Fitting a helical minibinder to the loops and strands of a DUF4326 protein

Exposed methionines and aromatic rings offer a binder greasy surface to bury, but when they lie among glycine-rich loops and acidic side chains, covering them also takes water away from polar groups that need partners. This was the problem posed by a site on a DUF4326 domain-containing protein from Actinomycetes. The structures and the effects on binding described here all came from a prediction model, and none was measured.

The target sequence: MPERIQRRRTKGWRLPEGAVIVDRTSRWGNPFKVGSLVMEPGPYNSPTCPYSGFMEPGTYRWTGMGGPYGYVIREVRDAEDATALFRAYVEFHDDEWPPEGIRRELGGKDLACFCALPADGEPDHCHRSVLMEIANSEEPAHV

The starting binder, a 94-residue helical miniprotein: MSYELSRNFIKALHYVDVVNVARRLRAAGVPEEDVKRVVRLMKRYFGLIRRNPRRAEELRAELRRAVEALLEAVERGDPDAVDRFVEEMERRLQ

Folding the sequences together gives this model.
């Protein structure tokens, strides 16, 4: 029974044995940080890309395949938004975030992030829950 | 000062193209399994474009022509349009 863990900065806190760090200090980190920028097509929450260029937040035009359309550069609003952006990103980029690789490396393991754990019955606004879901959502094929 | 698009920005614009083509295919009634086939091949072709910057304009023009032909054919109800696109793109990716 894998658990979500809040990683602490307090002196003496230690990562439980077998847990995997998934905050931004690891390869499993959420690339969407509250207050930073994201680039996305129109009003849709997919596909997204972190944005670190010089363009201001706004709606821009792009004449691309499929016709003229726009894209949006905006701030990541809060932890709920960052989590939804992460879900859309990993689902769309399944070539770079293959579900079977996530299952292999994270399946059955406790996942630690600095985000606070939610109160009982409340949603977890952290990508660790997205990774937990993916890592444990499909049973491995039996031999 | 002259600005060049970063690799991440260019990759994001390629994915915007993929999303918009998929949206038009769905609106034209293309079954989801065929939409996914087109999406996969566009992602692969954009990967080829990113790996070959000297040929990027040529390769993008080729993909655009194939995508435009695909969209026109599906929007007029041609049931073979996706299969023709897939065959052509797989040949080009060899």

The binder laid its first helix across the site, with further contacts from its second and third helices. Each design was made from the current lead, initially this starting binder, and compared with it.

The first design carried V16L, in the first helix, where the binder's Val16 touched the target's Pro41 and Tyr69. Per the run, the edit was predicted to boost binding. Leu16 kept both neighbors and also reached Met39 and Tyr71, while the binder's Asn20 gained hydrogen bonds to the target backbone at Met65 and Gly66. The longer side chain probably filled hydrophobic space that valine left open. This design became the current lead.

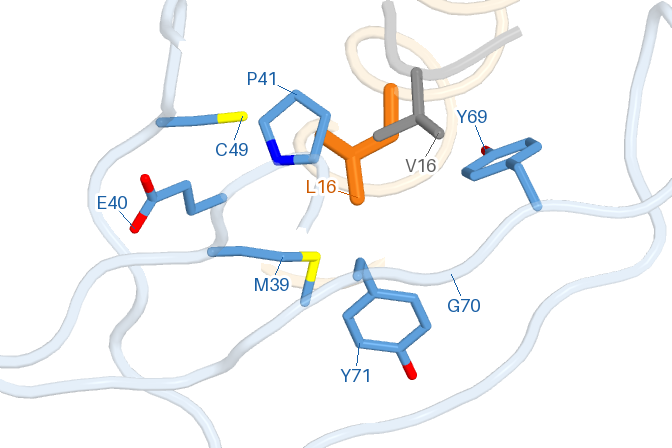
V16L near the target's Met39, Pro41, Tyr69 and Tyr71, with the old side chain in gray, the new one in orange and target residues in blue. Only one of the repeated predictions is pictured each time, with dashes for its possible hydrogen bonds; only those that persist from model to model count as bonds in the text.

Next came Y15H with R60E. The binder's Tyr15 lay against the target's Cys49 and His93 and hydrogen-bonded to Glu96, while Arg60, in the third helix, only grazed Met65. With these edits, affinity was expected to increase. His15 stayed beside Cys49 and His93 without the hydrogen bond, and Glu60 remained peripheral. The contacts did not explain the gain, and neither edit could be credited alone. Both were carried forward.

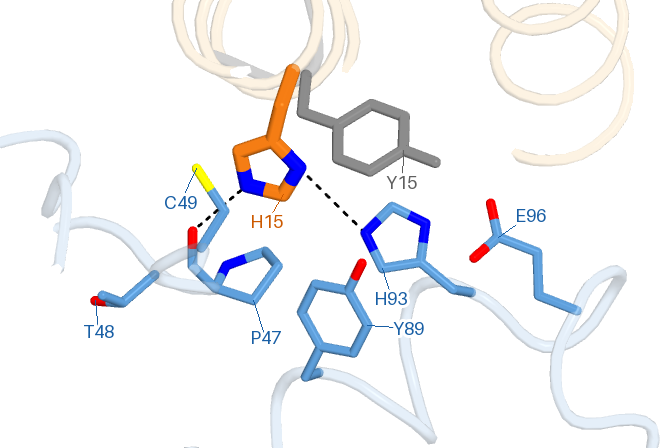
Y15H beside the target's Cys49, His93 and Glu96.

Another design paired L13Y with K36S. The binder's Leu13 nestled among the target's Met39, Trp62 and Tyr71, and Lys36, in the second helix, hydrogen-bonded to the backbone of Glu91. In our computational screen, the pair was predicted to weaken binding. Tyr13 kept those neighbors and added a hydrogen bond to Tyr71, but Ser36 made no lasting contact. Either an ill-fitting ring or the missing lysine could have been responsible, and the lead was unchanged.

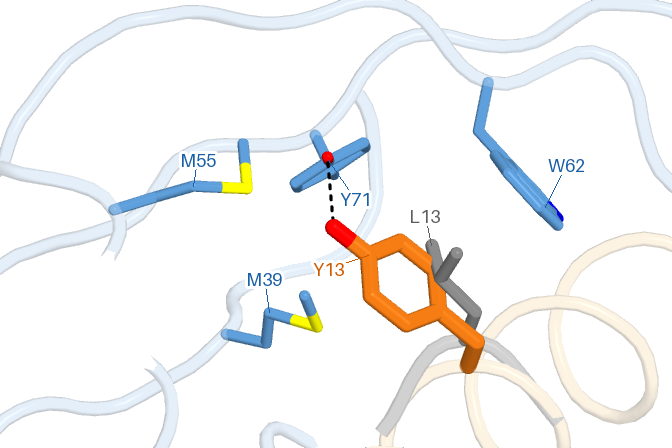
L13Y among the target's Met39, Trp62 and Tyr71.

N8L replaced a first-helix asparagine that hydrogen-bonded to the target's Ser52. This variant was modelled as a much weaker binder than the current lead and was set aside. Leu8 scarcely reached Ser52, and farther along the interface the binder's Ala22 lost touch with the target's Phe92. Leucine cannot hydrogen-bond through its side chain, so the edit probably removed a polar anchor without burying useful surface in return.

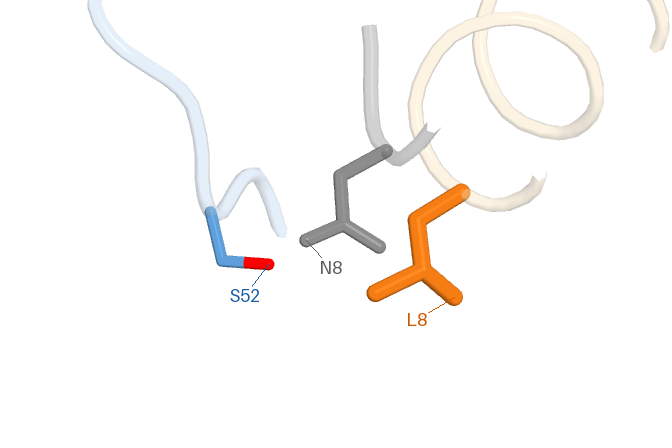
N8L next to the target's Ser52.

L16F and D17E were then tried together. The binder's Leu16 contacted the target's Met39, Pro41, Tyr69 and Tyr71. Its neighbor Asp17 hydrogen-bonded to Trp62, Tyr69 and the backbone of Met65. The run predicted that the pair would severely compromise binding. The binder shifted on the target, Phe16 added a contact with Ser46, and Glu17 lost the bonds to Tyr69. Enlarging adjacent residues may have pushed the helix out of place, though this design could not divide the blame. Neither edit was kept.

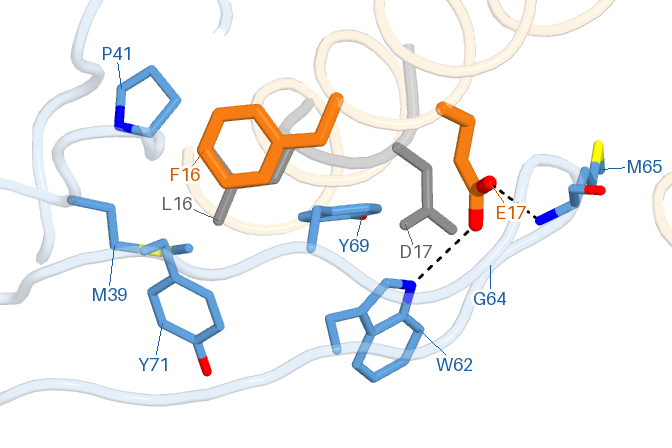
L16F and D17E with the target's Met39, Pro41, Trp62, Met65, Tyr69 and Tyr71.

The following design combined H15L and E60L. The binder's His15 rested against the target's Cys49 and His93, and Glu60 sat at the fringe of Met65. In the event of both edits, affinity was expected to fall sharply. The binder again moved, with Leu15 leaving Cys49 for Pro47 and Phe92 while still touching His93, and Leu60 hardly engaging Met65. Position 15 may suit a polar ring better than leucine, but the edits were not separated. The lead stood.

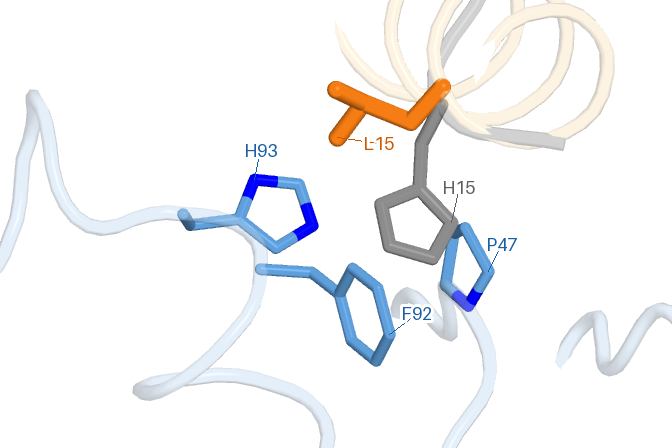
H15L near the target's Pro47, Phe92 and His93, with the old binder overlaid on the new pose.

K43T altered the second helix, where the binder's Lys43 hydrogen-bonded to the target's His93 and formed salt bridges with Asp95 and Glu96. Our screen predicted weaker binding, and the edit was dropped. Thr43 only brushed His93 and Asp95. A short, neutral side chain presumably could not replace the reach and positive charge that suited this acidic loop.

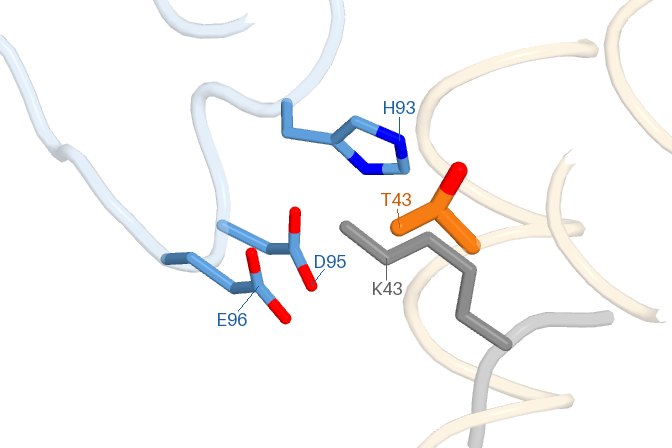
K43T facing the target's His93, Asp95 and Glu96.

L16F was also made alone, replacing the leucine that lay against the target's Met39, Pro41, Tyr69 and Tyr71. The variant was computed to be a weaker binder than the current lead and was not retained. Phe16 kept these contacts and added Glu40 and Pro47, but the binder's Asn8 lost its bond to Ser52 and His15 left Cys49. The ring probably exceeded the available space, so that touching more of the target locally came at a cost elsewhere.

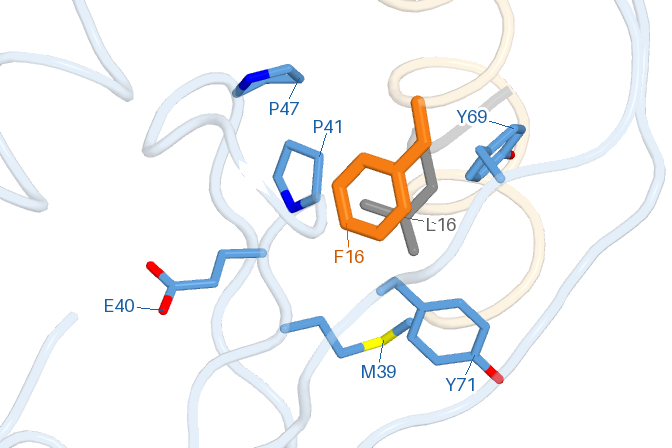
L16F among the target's Met39, Glu40, Pro41, Pro47, Tyr69 and Tyr71.

F9L changed a first-helix residue that contacted the target's Met39, Tyr51 and Met55. Per the run, it appeared to improve predicted binding. Leu9 held on to Tyr51 and Met55 but no longer reached Met39. The contacts alone did not account for this result, although a smaller hydrophobic side chain may have let the helix settle more comfortably. This design became the current lead.

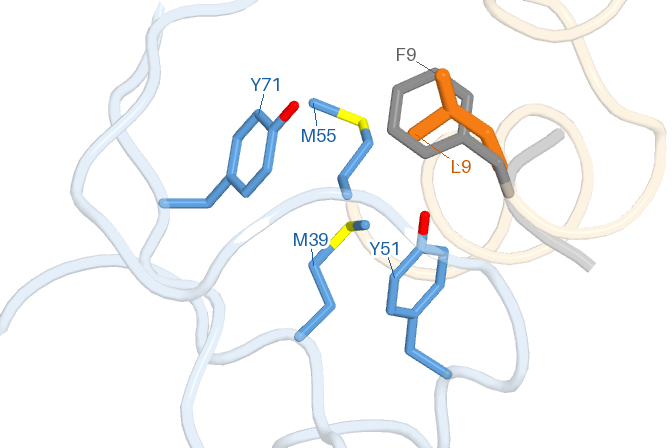
F9L beside the target's Met39, Tyr51 and Met55.

L16R put a charge in place of the binder's leucine amid the target's Met39, Pro41, Tyr69 and Tyr71. With this edit, affinity was expected to decrease greatly. The binder changed position, and Arg16 hydrogen-bonded to the backbone of Glu40 and Pro47 while giving up Pro41 and Tyr71. Those bonds probably could not repay the cost of bringing a long, charged group into a hydrophobic patch. The lead kept Leu16.

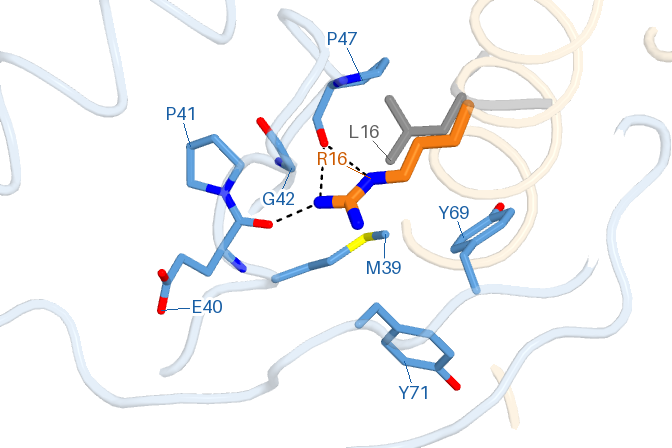
L16R near the target's Met39, Glu40, Pro41, Pro47 and Tyr69, with the old binder overlaid on the new pose.

L13R was coupled with R24K. The binder's Leu13 sat among the target's Met39, Trp62 and Tyr71, and Arg24, later in the same helix, lay against Gly66 and hydrogen-bonded to its backbone. In our screen, the pair was predicted to weaken binding substantially and was discarded. Arg13 touched Trp62 and hydrogen-bonded to Tyr71 but lost Met39, while Lys24 preserved the backbone bond. Charge in the greasy pocket seemed the likelier cause, though R24K could have contributed.

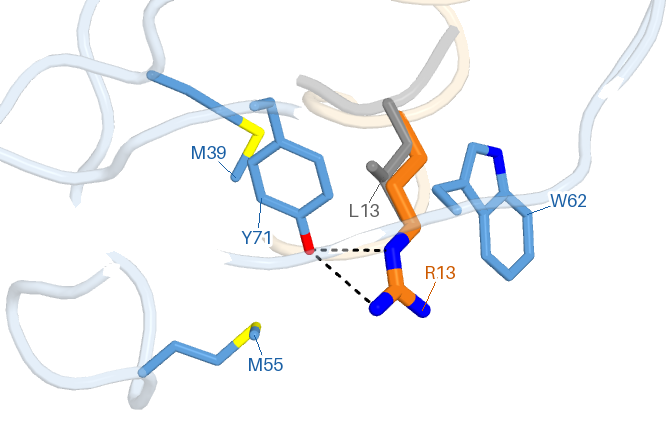
L13R with the target's Met39, Trp62 and Tyr71.

Another design joined L13M to D17A, changing both that leucine and the binder aspartate bonded to the target's Trp62, Tyr69 and Met65 backbone. This variant was modelled as a far weaker binder than the current lead and went no further. Met13 and Ala17 each touched only Trp62. Hydrophobic packing and a hydrogen-bond network had been lost together, and either loss might have driven the result.

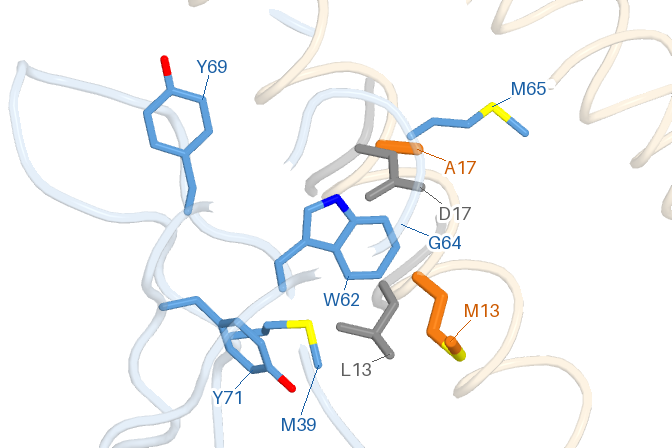
L13M and D17A near the target's Met39, Trp62, Met65, Tyr69 and Tyr71.

D17A was also combined with K36R. Asp17 held the hydrogen bonds just described, and in this lead the binder's Lys36 bonded to the target's Glu91 backbone, leaned on Phe92 and formed a salt bridge with Asp94. The run predicted badly compromised binding, so the lead remained. Ala17 retained only Trp62, and Arg36 left the loop, drifting close to the target's C-terminus. The steep decline in both D17A designs pointed toward the aspartate, although that edit was never isolated.

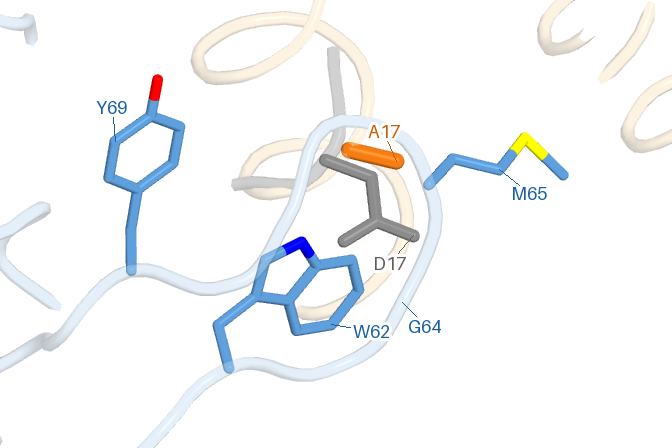
D17A opposite the target's Trp62, Gly64, Met65 and Tyr69.

L13F, made alone, replaced the binder's leucine in the pocket lined by the target's Met39, Trp62 and Tyr71. Affinity was expected to drop steeply, and the edit was not adopted. Phe13 kept these neighbors and reached Met55, which the binder's Leu9 then ceased to touch. The pocket probably selected for shape as well as greasiness, consistent with the earlier tyrosine, arginine and methionine designs.

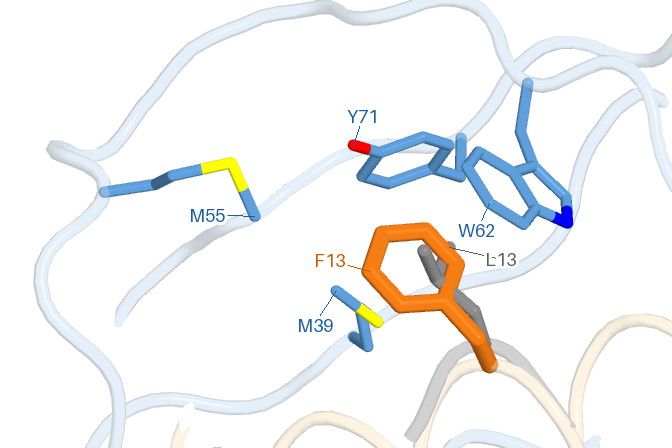
L13F among the target's Met39, Met55, Trp62 and Tyr71.

R40V and F46S both changed the second helix. The binder's Arg40 formed a salt bridge with the target's Asp94, and Phe46 rested against Met65. Our screen predicted much weaker binding for the pair. Val40 touched Asp95 with no charge to offer, Ser46 had no persistent partner, and the binder's Lys36 lost Glu91 and Phe92. Losing the salt bridge, uncovering the methionine, or both could explain the outcome. The lead was unchanged.

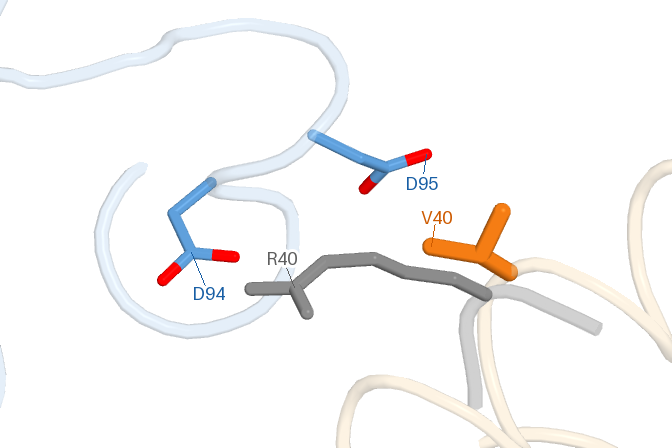
R40V beside the target's Asp94 and Asp95.

D17E alone lengthened the binder aspartate that bonded to the target's Trp62, Tyr69 and Met65 backbone. The variant was computed to be a much weaker binder than the current lead. Glu17 still bonded to Tyr69 and Met65 but lost Trp62, and the binder's Asn20 lost its bonds to the Met65 and Gly66 backbone. With charge conserved, the extra methylene probably upset the spacing of the network, and aspartate was retained.

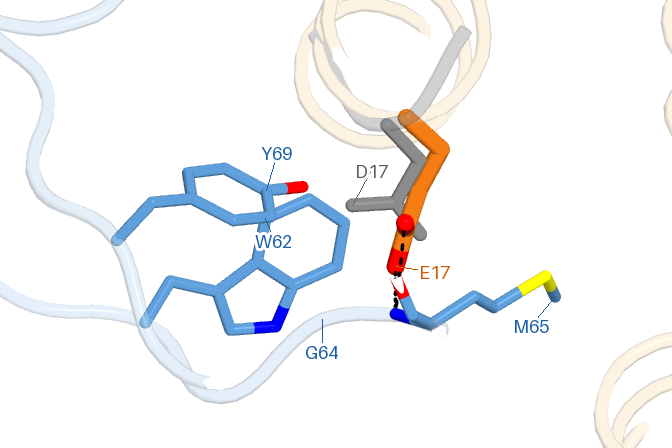
D17E facing the target's Trp62, Gly64, Met65 and Tyr69.

The best design overall carried F9L, Y15H, V16L and R60E. It was predicted to bind far better than the starting binder, with a confidently modelled interface.

Its sequence: MSYELSRNLIKALHHLDVVNVARRLRAAGVPEEDVKRVVRLMKRYFGLIRRNPRRAEELEAELRRAVEALLEAVERGDPDAVDRFVEEMERRLQ

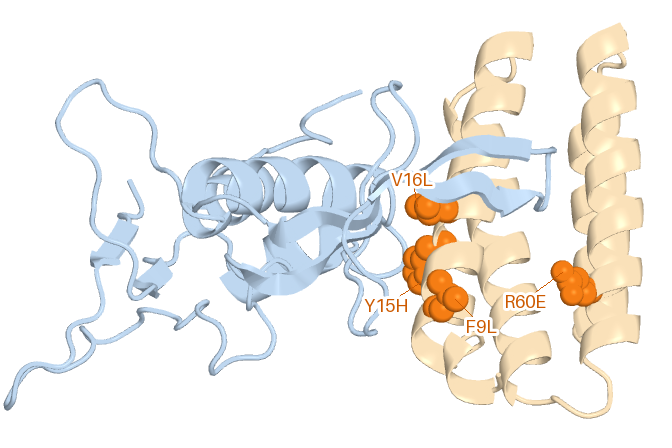
The final complex, with the target in pale blue, the binder in pale orange and the side chains that differ from the start as orange spheres.

For this target, the predictions favored medium-sized hydrophobic side chains along the binder's first helix: Leu9 against the target's Tyr51 and Met55, Leu13 among Met39, Trp62 and Tyr71, and Leu16 against Met39, Pro41, Tyr69 and Tyr71. They also favored short polar anchors, with the binder's Asn8 bonding to Ser52 and Asp17 to Trp62, Tyr69 and the Met65 backbone. On the second helix, Lys43 suited the target's acidic loop. Support for the binder's His15, Lys36, Arg40, Phe46 and Glu60 was less direct, since they were changed only in pairs.

The changes to avoid, according to the predictions, were phenylalanine at binder positions 9, 13 and 16, arginine at 16 and probably 13, leucine in place of Asn8, a longer acid at 17, and removal of the long, positive side chain at 43. Side chains that matched the size and polarity of their surroundings were favored over those that merely touched more of the target.